Let's begin with a glutamine. It sits on a helix of our target, a carboxymuconolactone decarboxylase-like domain-containing protein from Alphaproteobacteria, and the first two VH loops of our binder, an antibody Fv, gather around it.

Here is the target: MALKKEDPAFQAGREMRKQLFGAGSIERLDAADDFHEPLENYVTAACFGETWTRPGLTLRERSLITMAICAALNRHTPLKRLVKCAVQNGATKEDIREVLLQTTLYIGVAGGVESWGLAAEALKEIDAY

And here is the starting Fv: VH: QVQLVQSGAEVKKPGASVKVSCKASGYTLSTRTLNWVRQAPGQGLEWMGDIFLVLNEKQYDKKFQGRVTMTRDTSISTAYMELSRLRSDDTAVYYCARITFDSDTRELEEVWGQGTTVTVSS VL: DIQMTQSPSFLSASVGDRVTITCRASQGIKNSLAWYQQKPEKAPKRLIYAASKLDSGVPSRFSGSGSGTEFTLTISSLQPEDFATYYCQQDHSTRWTFGQGTKLEIK

Predicted structure:
């Protein structure tokens, strides 16, 4: 796994992050201190450079799957971020609702209700509710 | 083929404001980053700023900070650039440009509007 | 701020010639460099991105090279339609900076 910025996977990942999350994501990457830099480099290269770039699933599908995983694992900040990413990649409010419904069936009502609230918040923050 | 269609030419007096629109033809302009670039007569290209459309997040070049406002109206797939307190050296052609990321080819495709001529004369 | 400096500012050449245009960044930008072509009364058209990757539909006589601070656009055999102004552009800093341009005219 590439932990260095000169790796070609890092360069591809930096571009993917910019396309998915905008300049703010790149500013966070570039501002990483020495404690966070290995994590930011790993995520950029392995996640966004090597995985999100694969052709087997669309960016919309990857966003919805990752959103469901974050809901299932109760990852609040990543969940909101991935809801916005799903919209960025063409998901509708209905698509997001259907994914949350499907996820709630398998994680239980308590986890589902919380995830629906967070998704609604994320959609309101980008005027997509 | 995607096109960006900009509003028509404008003539303004110094001190006024201008608002240039940019609308996508044949699709919704609600995702990715939209850039604004201008070009004064006989001069090079000058980046003014951009807007990350989904998040409504903007960044402006220092030269224009305080005079430029970039907005979008997702209901009509239109973005706007407004430049206030116009001066004669703001006479230029103003362009919008969008990067389209194709999920199938994973390539960045860039589309430019036709340009909007703004003339500021006393 | 990252500044981009092109050389030369003006170039006169004949159809069939090989020409090179250089671009220097004031600090390292890795491969985050694009080359644009602009004809009179037209919007700029991107030819090359990521220093060396040709945009869709761009003829193979165009090529780009370099990394870090020094970059080159090469046209291997000029055609009549290649007489235009060329700009380099960086986006490493998330903000765009253009070079001042190189006007390529027919000799």
């Amino acid at each position: 796994m590439a932990l260095k910025k000169e790796d070609p996977a890092f360069q591809a990942g930096r571009e993917m992050r910019k396309q998915l999350f905008g300049a703010g994501s790149i500013e966070r990457l570039d501002a990483a201190d020495d404690f966070h830099e290995p994590l930011e480099n790993y995520v950029t290269a392995a996640c966004f450079g090597e995985t999100w770039t694969r052709p087997g699933l669309t960016l919309r599908e990857r966003s919805l799957i990752t959103m469901a995983i974050c809901a299932a694992l109760n990852r609040h900040t990543p969940l909101k971020r991935l809801v916005k990413c799903a919209v960025q990649n063409g998901a509708t409010k209905e698509d997001i609702r259907e994914v949350l419904l499907q996820t709630t069936l398998y994680i239980g009502v308590a986890g589902g209700v919380e995830s629906w609230g967070l998704a609604a918040e994320a959609l309101k923050e980008i005027d997509a509710y | 083929q995607v096109q960006l269609v900009q509003s028509g030419a404008e003539v303004k007096k110094p001190g006024a404001s201008v608002k240039v629109s940019c609308k996508a033809s044949g699709y919704t302009l609600s995702t990715r980053t939209l850039n604004w670039v201008r070009q004064a007569p006989g001069q090079g290209l000058e980046w003014m700023g951009d807007i990350f459309l989904v998040l409504n997040e903007k960044q402006y070049d220092k030269k224009f900070q305080g005079r430029v406002t970039m907005t979008r109206d997702t209901s009509i797939s239109t973005a706007y650039m407004e430049l206030s307190r116009l001066r004669s050296d703001d006479t230029a052609v103003y362009y919008c440009a969008r990067i389209t990321f194709d999920s199938d080819t994973r390539e960045l495709e860039e589309v430019w509007g036709q340009g909007t001529t703004v003339t500021v004369s006393s | 701020d990252i500044q981009m400096t092109q050389s030369p500012s003006f170039l006169s050449a004949s159809v069939g010639d090989r020409v090179t245009i250089t671009c220097r960044a004031s600090q390292g930008i890795k491969n985050s460099l694009a080359w644009y072509q602009q004809k009179p009364e037209k919007a700029p058209k991107r030819l090359i991105y990521a220093a060396s990757k040709l945009d869709s539909g761009v003829p193979s006589r165009f090529s780009g090279s370099g990394s870090g601070t020094e970059f080159t656009l090469t046209i291997s055999s000029l055609q009549p339609e290649d007489f235009a102004t060329y700009y380099c552009q960086q986006d490493h800093s998330t903000r765009w900076t253009f070079g001042q341009g190189t006007k390529l005219e027919i000799k």

That glutamine is Q88. Antibody residues carry a VH or VL label and are numbered sequentially along each chain; unlabelled residues belong to the target. Every structure here is predicted, and every outcome comes from comparing modelled interfaces, not from measurement. We judge each design against the best so far, which we call the working design.

## Design 1: VH V54S

We start in CDR-H2 with VH V54S, which is predicted to weaken binding greatly. The valine rests against Q88 and I126. With serine, the complex cannot be placed reliably, so we have no new contacts to inspect. Losing nonpolar surface is a plausible cause, and we keep valine.

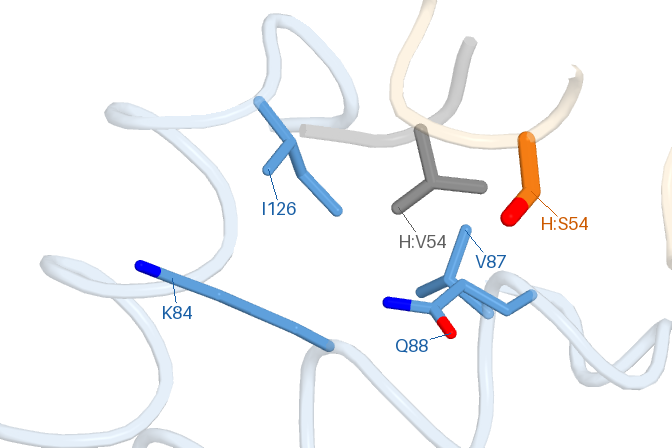
VH V54S near K84, V87, Q88 and I126, with the old side chain in gray, the new one in orange and target residues in blue. Each close-up shows one of several predicted models, with close polar atoms joined by dashes; a bond that most other predictions lack is treated as absent in the text.

## Design 2: VH F101L

With VH F101L, in CDR-H3, predicted affinity is higher. Phenylalanine lies against M16, Q19 and L59, and leucine keeps Q19 and L59. Nearby, VH L29 reaches V87 and VH F52 reaches Q19, while VH T31 leaves Q88 and VH R32 trades its backbone hydrogen bond there for packing. Perhaps a smaller hydrophobic side chain lets the loops settle better. This becomes the working design.

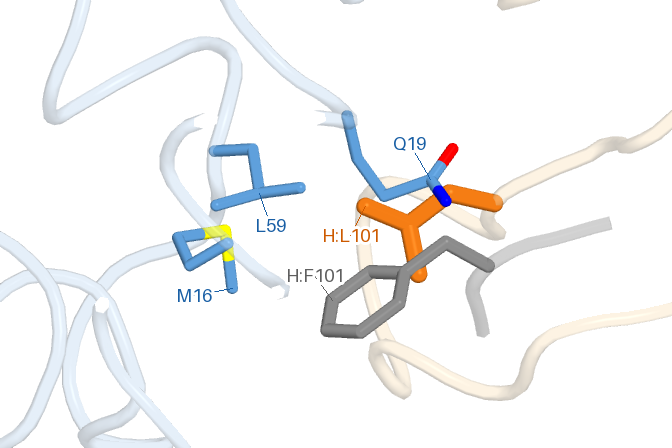
VH F101L with the target's M16, Q19 and L59.

## Design 3: VL H92Y

Over in CDR-L3, VL H92Y leaves predicted affinity about where it was. Both residues hydrogen-bond to R14 through their backbone, which needs no particular side chain. Tyrosine also leans on R14, to no evident benefit, so histidine stays.

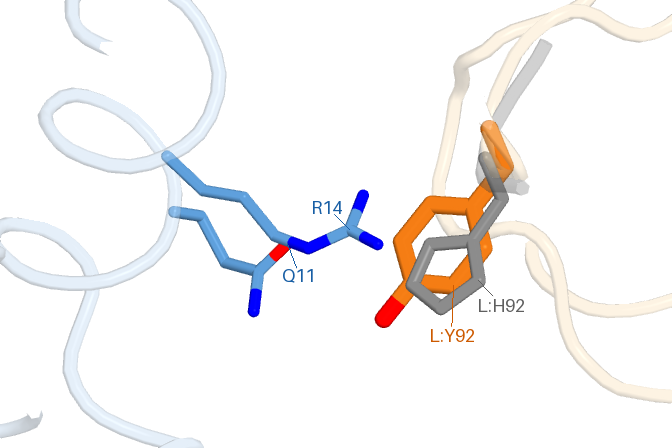
VL H92Y beside Q11 and R14.

## Design 4: VH V54N

Next comes VH V54N, and the modelled interface deteriorates sharply. In the working design, valine touches K84, Q88 and I126; asparagine retains only Q88. VH R32 gains hydrogen bonds to the target backbone, but other contacts go, including the bond from VH T74 to D127. Taken with serine, this suggests that polar side chains suit the patch poorly. Valine remains.

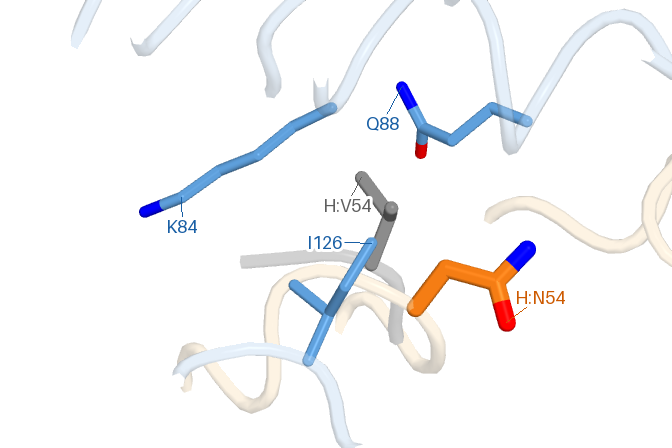
VH V54N with K84, Q88 and I126.

## Design 5: VH S103H

The CDR-H3 substitution VH S103H is disfavored by the calculation. Serine sits close enough to pair its backbone with that of L59 and to hydrogen-bond to the backbone of N89, nestling against both residues. Histidine merely grazes N89. Its ring probably prevents that close approach, so we retain serine.

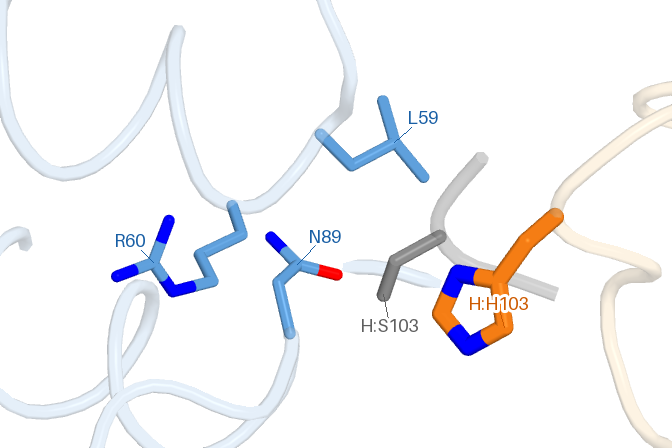
VH S103H near L59, R60 and N89.

## Design 6: VH R106K

Further along that loop, VH R106K makes little difference to predicted binding. Arginine hydrogen-bonds to the backbone of W52, R54 and L57. Lysine, also long and positive, keeps the bonds to R54 and L57 and the packing against T53 and L59, but lets go of W52 and M16. It seems an adequate substitute, though without a gain we keep arginine.

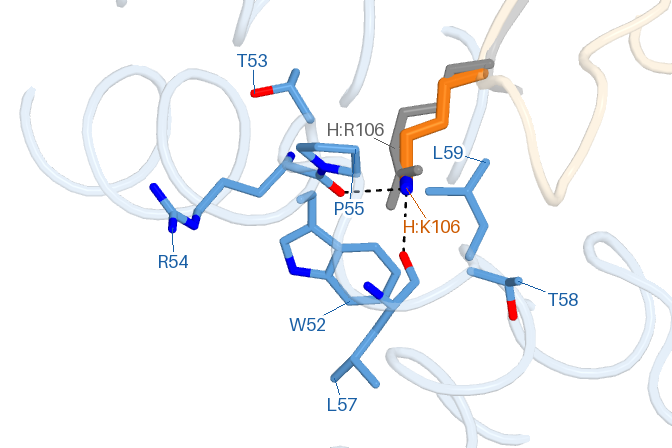
VH R106K along the target stretch from W52 to L59.

## Design 7: VL T94I

Predicted affinity is lower when we make VL T94I in CDR-L3. Threonine contacts K18, A23 and I26. Isoleucine holds A23 and I26 but loses K18, and elsewhere VH L29 comes away from V87. A small, partly polar residue may better suit this border between charged and nonpolar surface. Threonine stays.

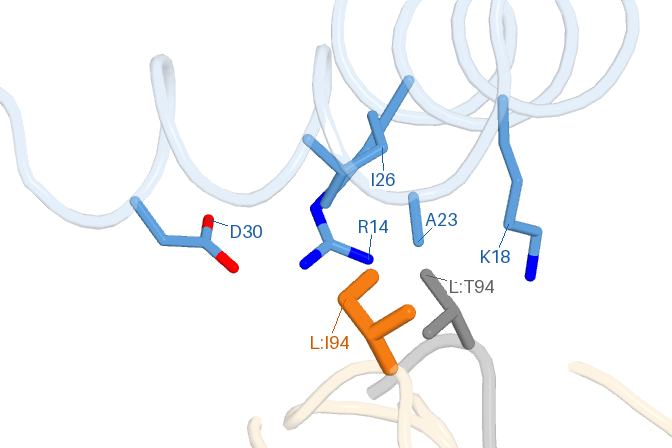
VL T94I among R14, K18, A23, I26 and D30.

## Design 8: VH R32Y

Now to CDR-H1, where VH R32Y is strongly disfavored by the calculation. Arginine lies against Q19 and Q88 and hydrogen-bonds to N89. The tyrosine design yields no dependable binding arrangement. A rigid ring may not fit where a flexible chain does, but we have no contacts to confirm that. We set it aside.

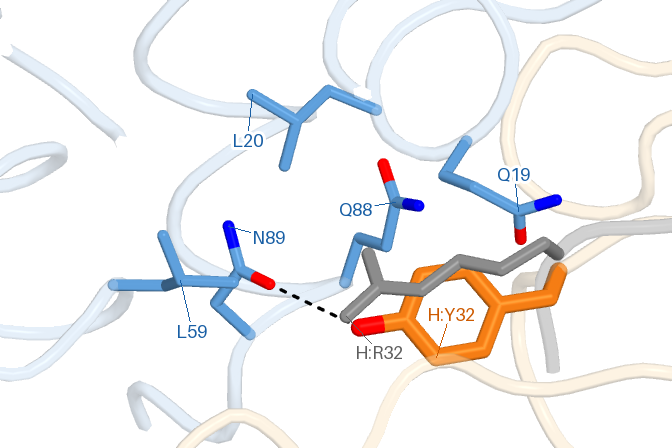
VH R32Y with Q19, L20, L59, Q88 and N89.

## Design 9: VH R32G

At the same position, VH R32G is predicted to strengthen binding. The arginine's side-chain contacts disappear, and glycine hydrogen-bonds to Q88 through its backbone. VH T31 and VH F52 now meet Q88 too, while VH V54 exchanges K84 and I126 for V87. Removing bulk seems to let the loops close around the glutamine. We carry glycine forward alongside VH L101.

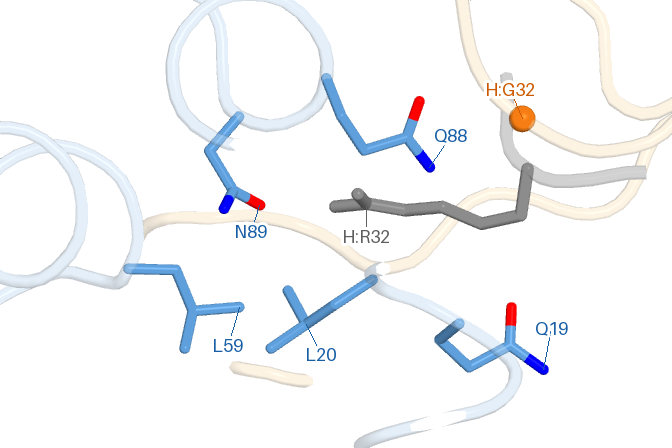
VH R32G with Q19, L20, L59, Q88 and N89.

## Design 10: VL H92Y

On this new working design, VL H92Y leaves the modelled interface about as good as before. The backbone bond to R14 persists, and tyrosine replaces histidine's additional hydrogen bond to R14 with packing. It looks like an even trade, and we keep histidine.

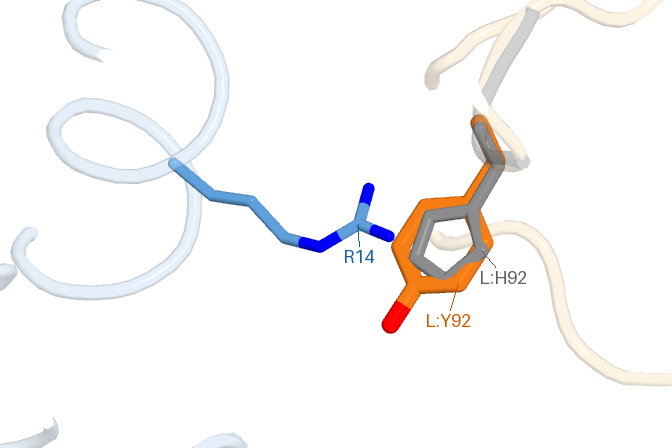
VL H92Y next to R14.

## Design 11: VH L101E

Back in CDR-H3, VH L101E lowers predicted affinity. Leucine now touches M16, Q19 and L59. Glutamate hydrogen-bonds to Q19 but loses the hydrophobic neighbors, and VH S103 loses hydrogen bonds to the backbone of L59 and R60. The new bond apparently cannot pay for putting a charge beside methionine and leucine. We stay with leucine.

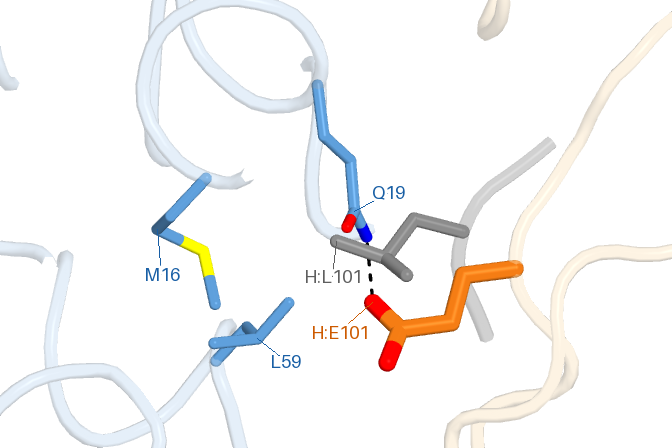
VH L101E beside M16, Q19 and L59.

## Design 12: VH F52T

With VH F52T, in CDR-H2, the modelled interface deteriorates severely. Phenylalanine spreads across F21, G22 and Q88, whereas the threonine design finds no trustworthy placement on the target. Presumably such a short side chain cannot cover that surface. The working design is unchanged.

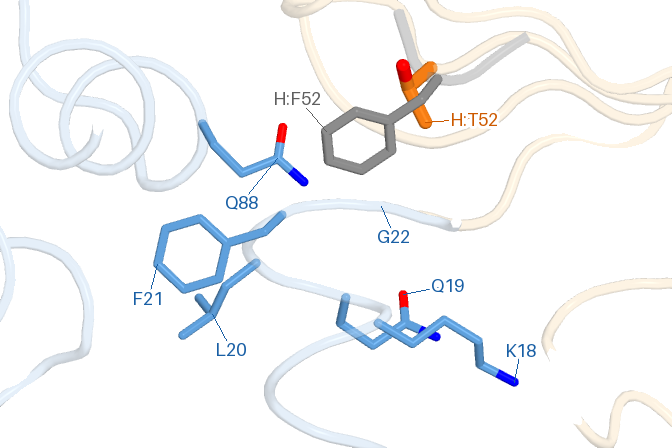
VH F52T, overlaid on the earlier design's pose, with target residues K18 to G22 and Q88.

## Design 13: VH F52M

What about VH F52M? Predicted affinity is far lower. Methionine still reaches F21 and G22, but misses Q88, and the backbone bond from VH G32 to Q88 goes too. A new bond from VH R72 to the backbone of I126 does not compensate. Hydrophobicity alone seems insufficient without the broad, flat ring, so phenylalanine stays.

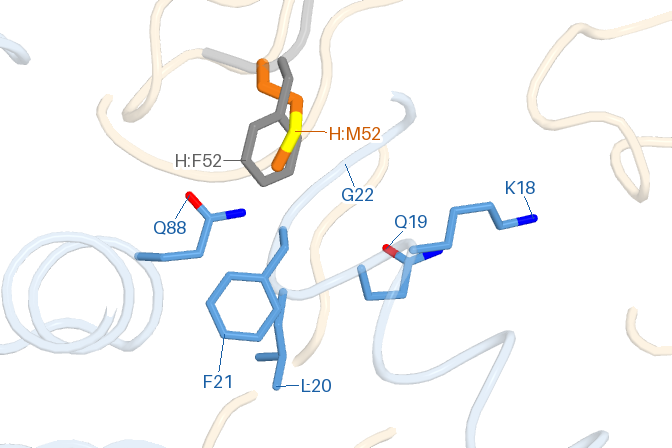
VH F52M with target residues K18 to G22 and Q88.

## Design 14: VH S103Y

Returning to CDR-H3, VH S103Y is predicted to weaken binding by a wide margin. Serine hydrogen-bonds to the backbone of L59 and R60. Tyrosine gives up those bonds and lies against N89 and G90, while VH F52 loses Q88 and VH L101 loses M16. As with histidine, a ring appears too large for this close approach. We keep serine.

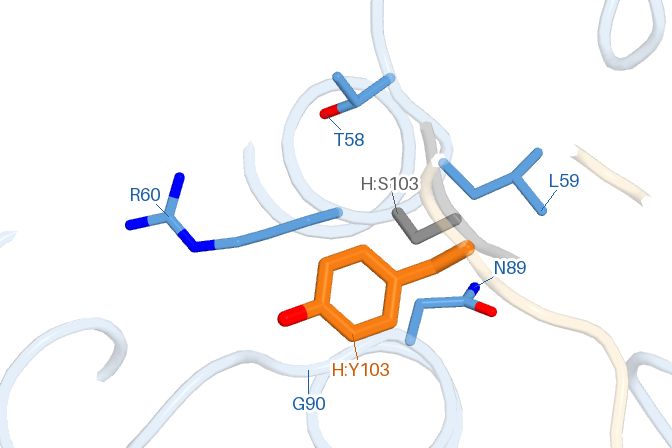
VH S103Y among T58, L59, R60, N89 and G90.

## Design 15: VH R106L

The calculation neither favors nor disfavors VH R106L. Here arginine bonds to the backbone of T53 and rests against T53, P55 and L59. Leucine keeps only the packing with T53 and L59. Lysine preserved that packing too, so it may matter more than charge or hydrogen bonds. Arginine remains in the working design.

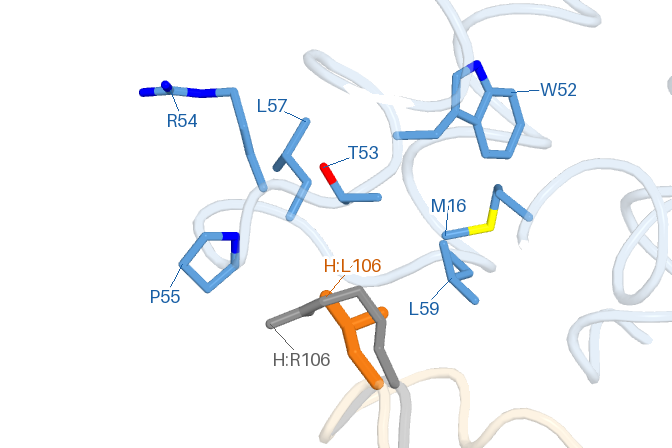
VH R106L with nearby target residues, including T53, P55 and L59.

## Design 16: VL K30G

In CDR-L1 we make VL K30G, and the modelled interface improves. Lysine hydrogen-bonds to the backbone of K5 and lies against Q11; glycine only brushes Q11. The contacts do not explain the gain, although glycine's backbone freedom could play a part. This substitution joins the working design.

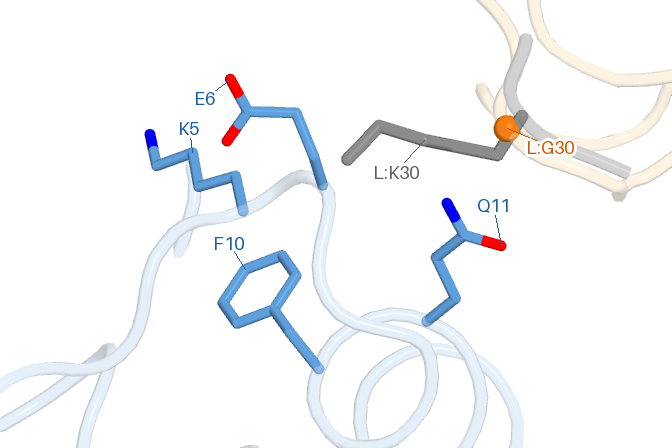
VL K30G near K5, E6, F10 and Q11.

## Design 17: VH E57D

Predicted binding is essentially unchanged by VH E57D, in CDR-H2. Glutamate only skims F21 and G24, and the shorter aspartate makes no consistent contact. VH R106 also slips off P55. There seems to be little to lose at this edge of the interface, and we leave glutamate in place.

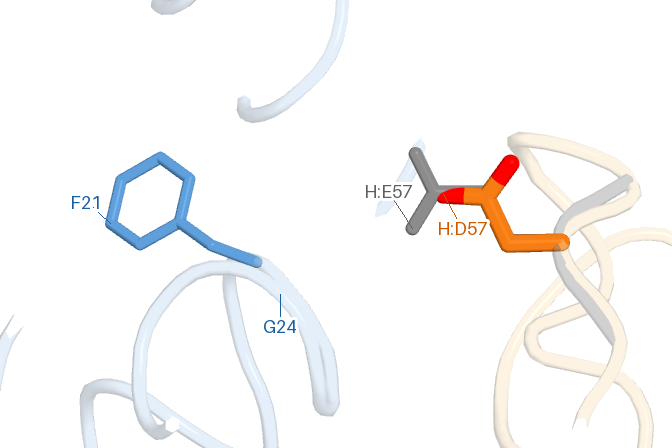
VH E57D beside F21 and G24.

## What this target wants

The best of the series is design 16, which carries VH R32G, VH F101L and VL K30G. Its predicted affinity is far higher than that of the starting Fv, and its interface is modelled with confidence.

Here is its sequence: VH: QVQLVQSGAEVKKPGASVKVSCKASGYTLSTGTLNWVRQAPGQGLEWMGDIFLVLNEKQYDKKFQGRVTMTRDTSISTAYMELSRLRSDDTAVYYCARITLDSDTRELEEVWGQGTTVTVSS VL: DIQMTQSPSFLSASVGDRVTITCRASQGIGNSLAWYQQKPEKAPKRLIYAASKLDSGVPSRFSGSGSGTEFTLTISSLQPEDFATYYCQQDHSTRWTFGQGTKLEIK

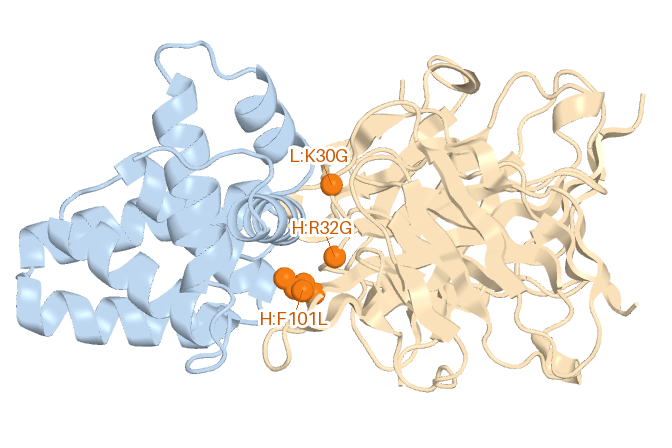
The whole final complex, with the target in pale blue, the binder in pale orange and the side chains that differ from the start as orange spheres.

So we come back to Q88. Around it, the predictions favor glycine at VH 32, bonding through its backbone, a phenylalanine ring at VH 52 that also covers F21 and G22, and nonpolar valine at VH 54. In CDR-H3, they favor a medium-sized hydrophobic leucine at VH 101 against M16, Q19 and L59, and a small serine at VH 103 that can hydrogen-bond to the target backbone. On the VL side, they prefer threonine to isoleucine at 94 and glycine to lysine at 30.

There is room for variation at VH 106, where every residue tried lies against T53 and L59, and the substitutions tried at VL 92 and VH 57 are also tolerated. What the predictions tell us to avoid is a ring at VH 103, tyrosine at VH 32, a polar side chain at VH 54, a negative charge at VH 101, and giving up the ring at VH 52.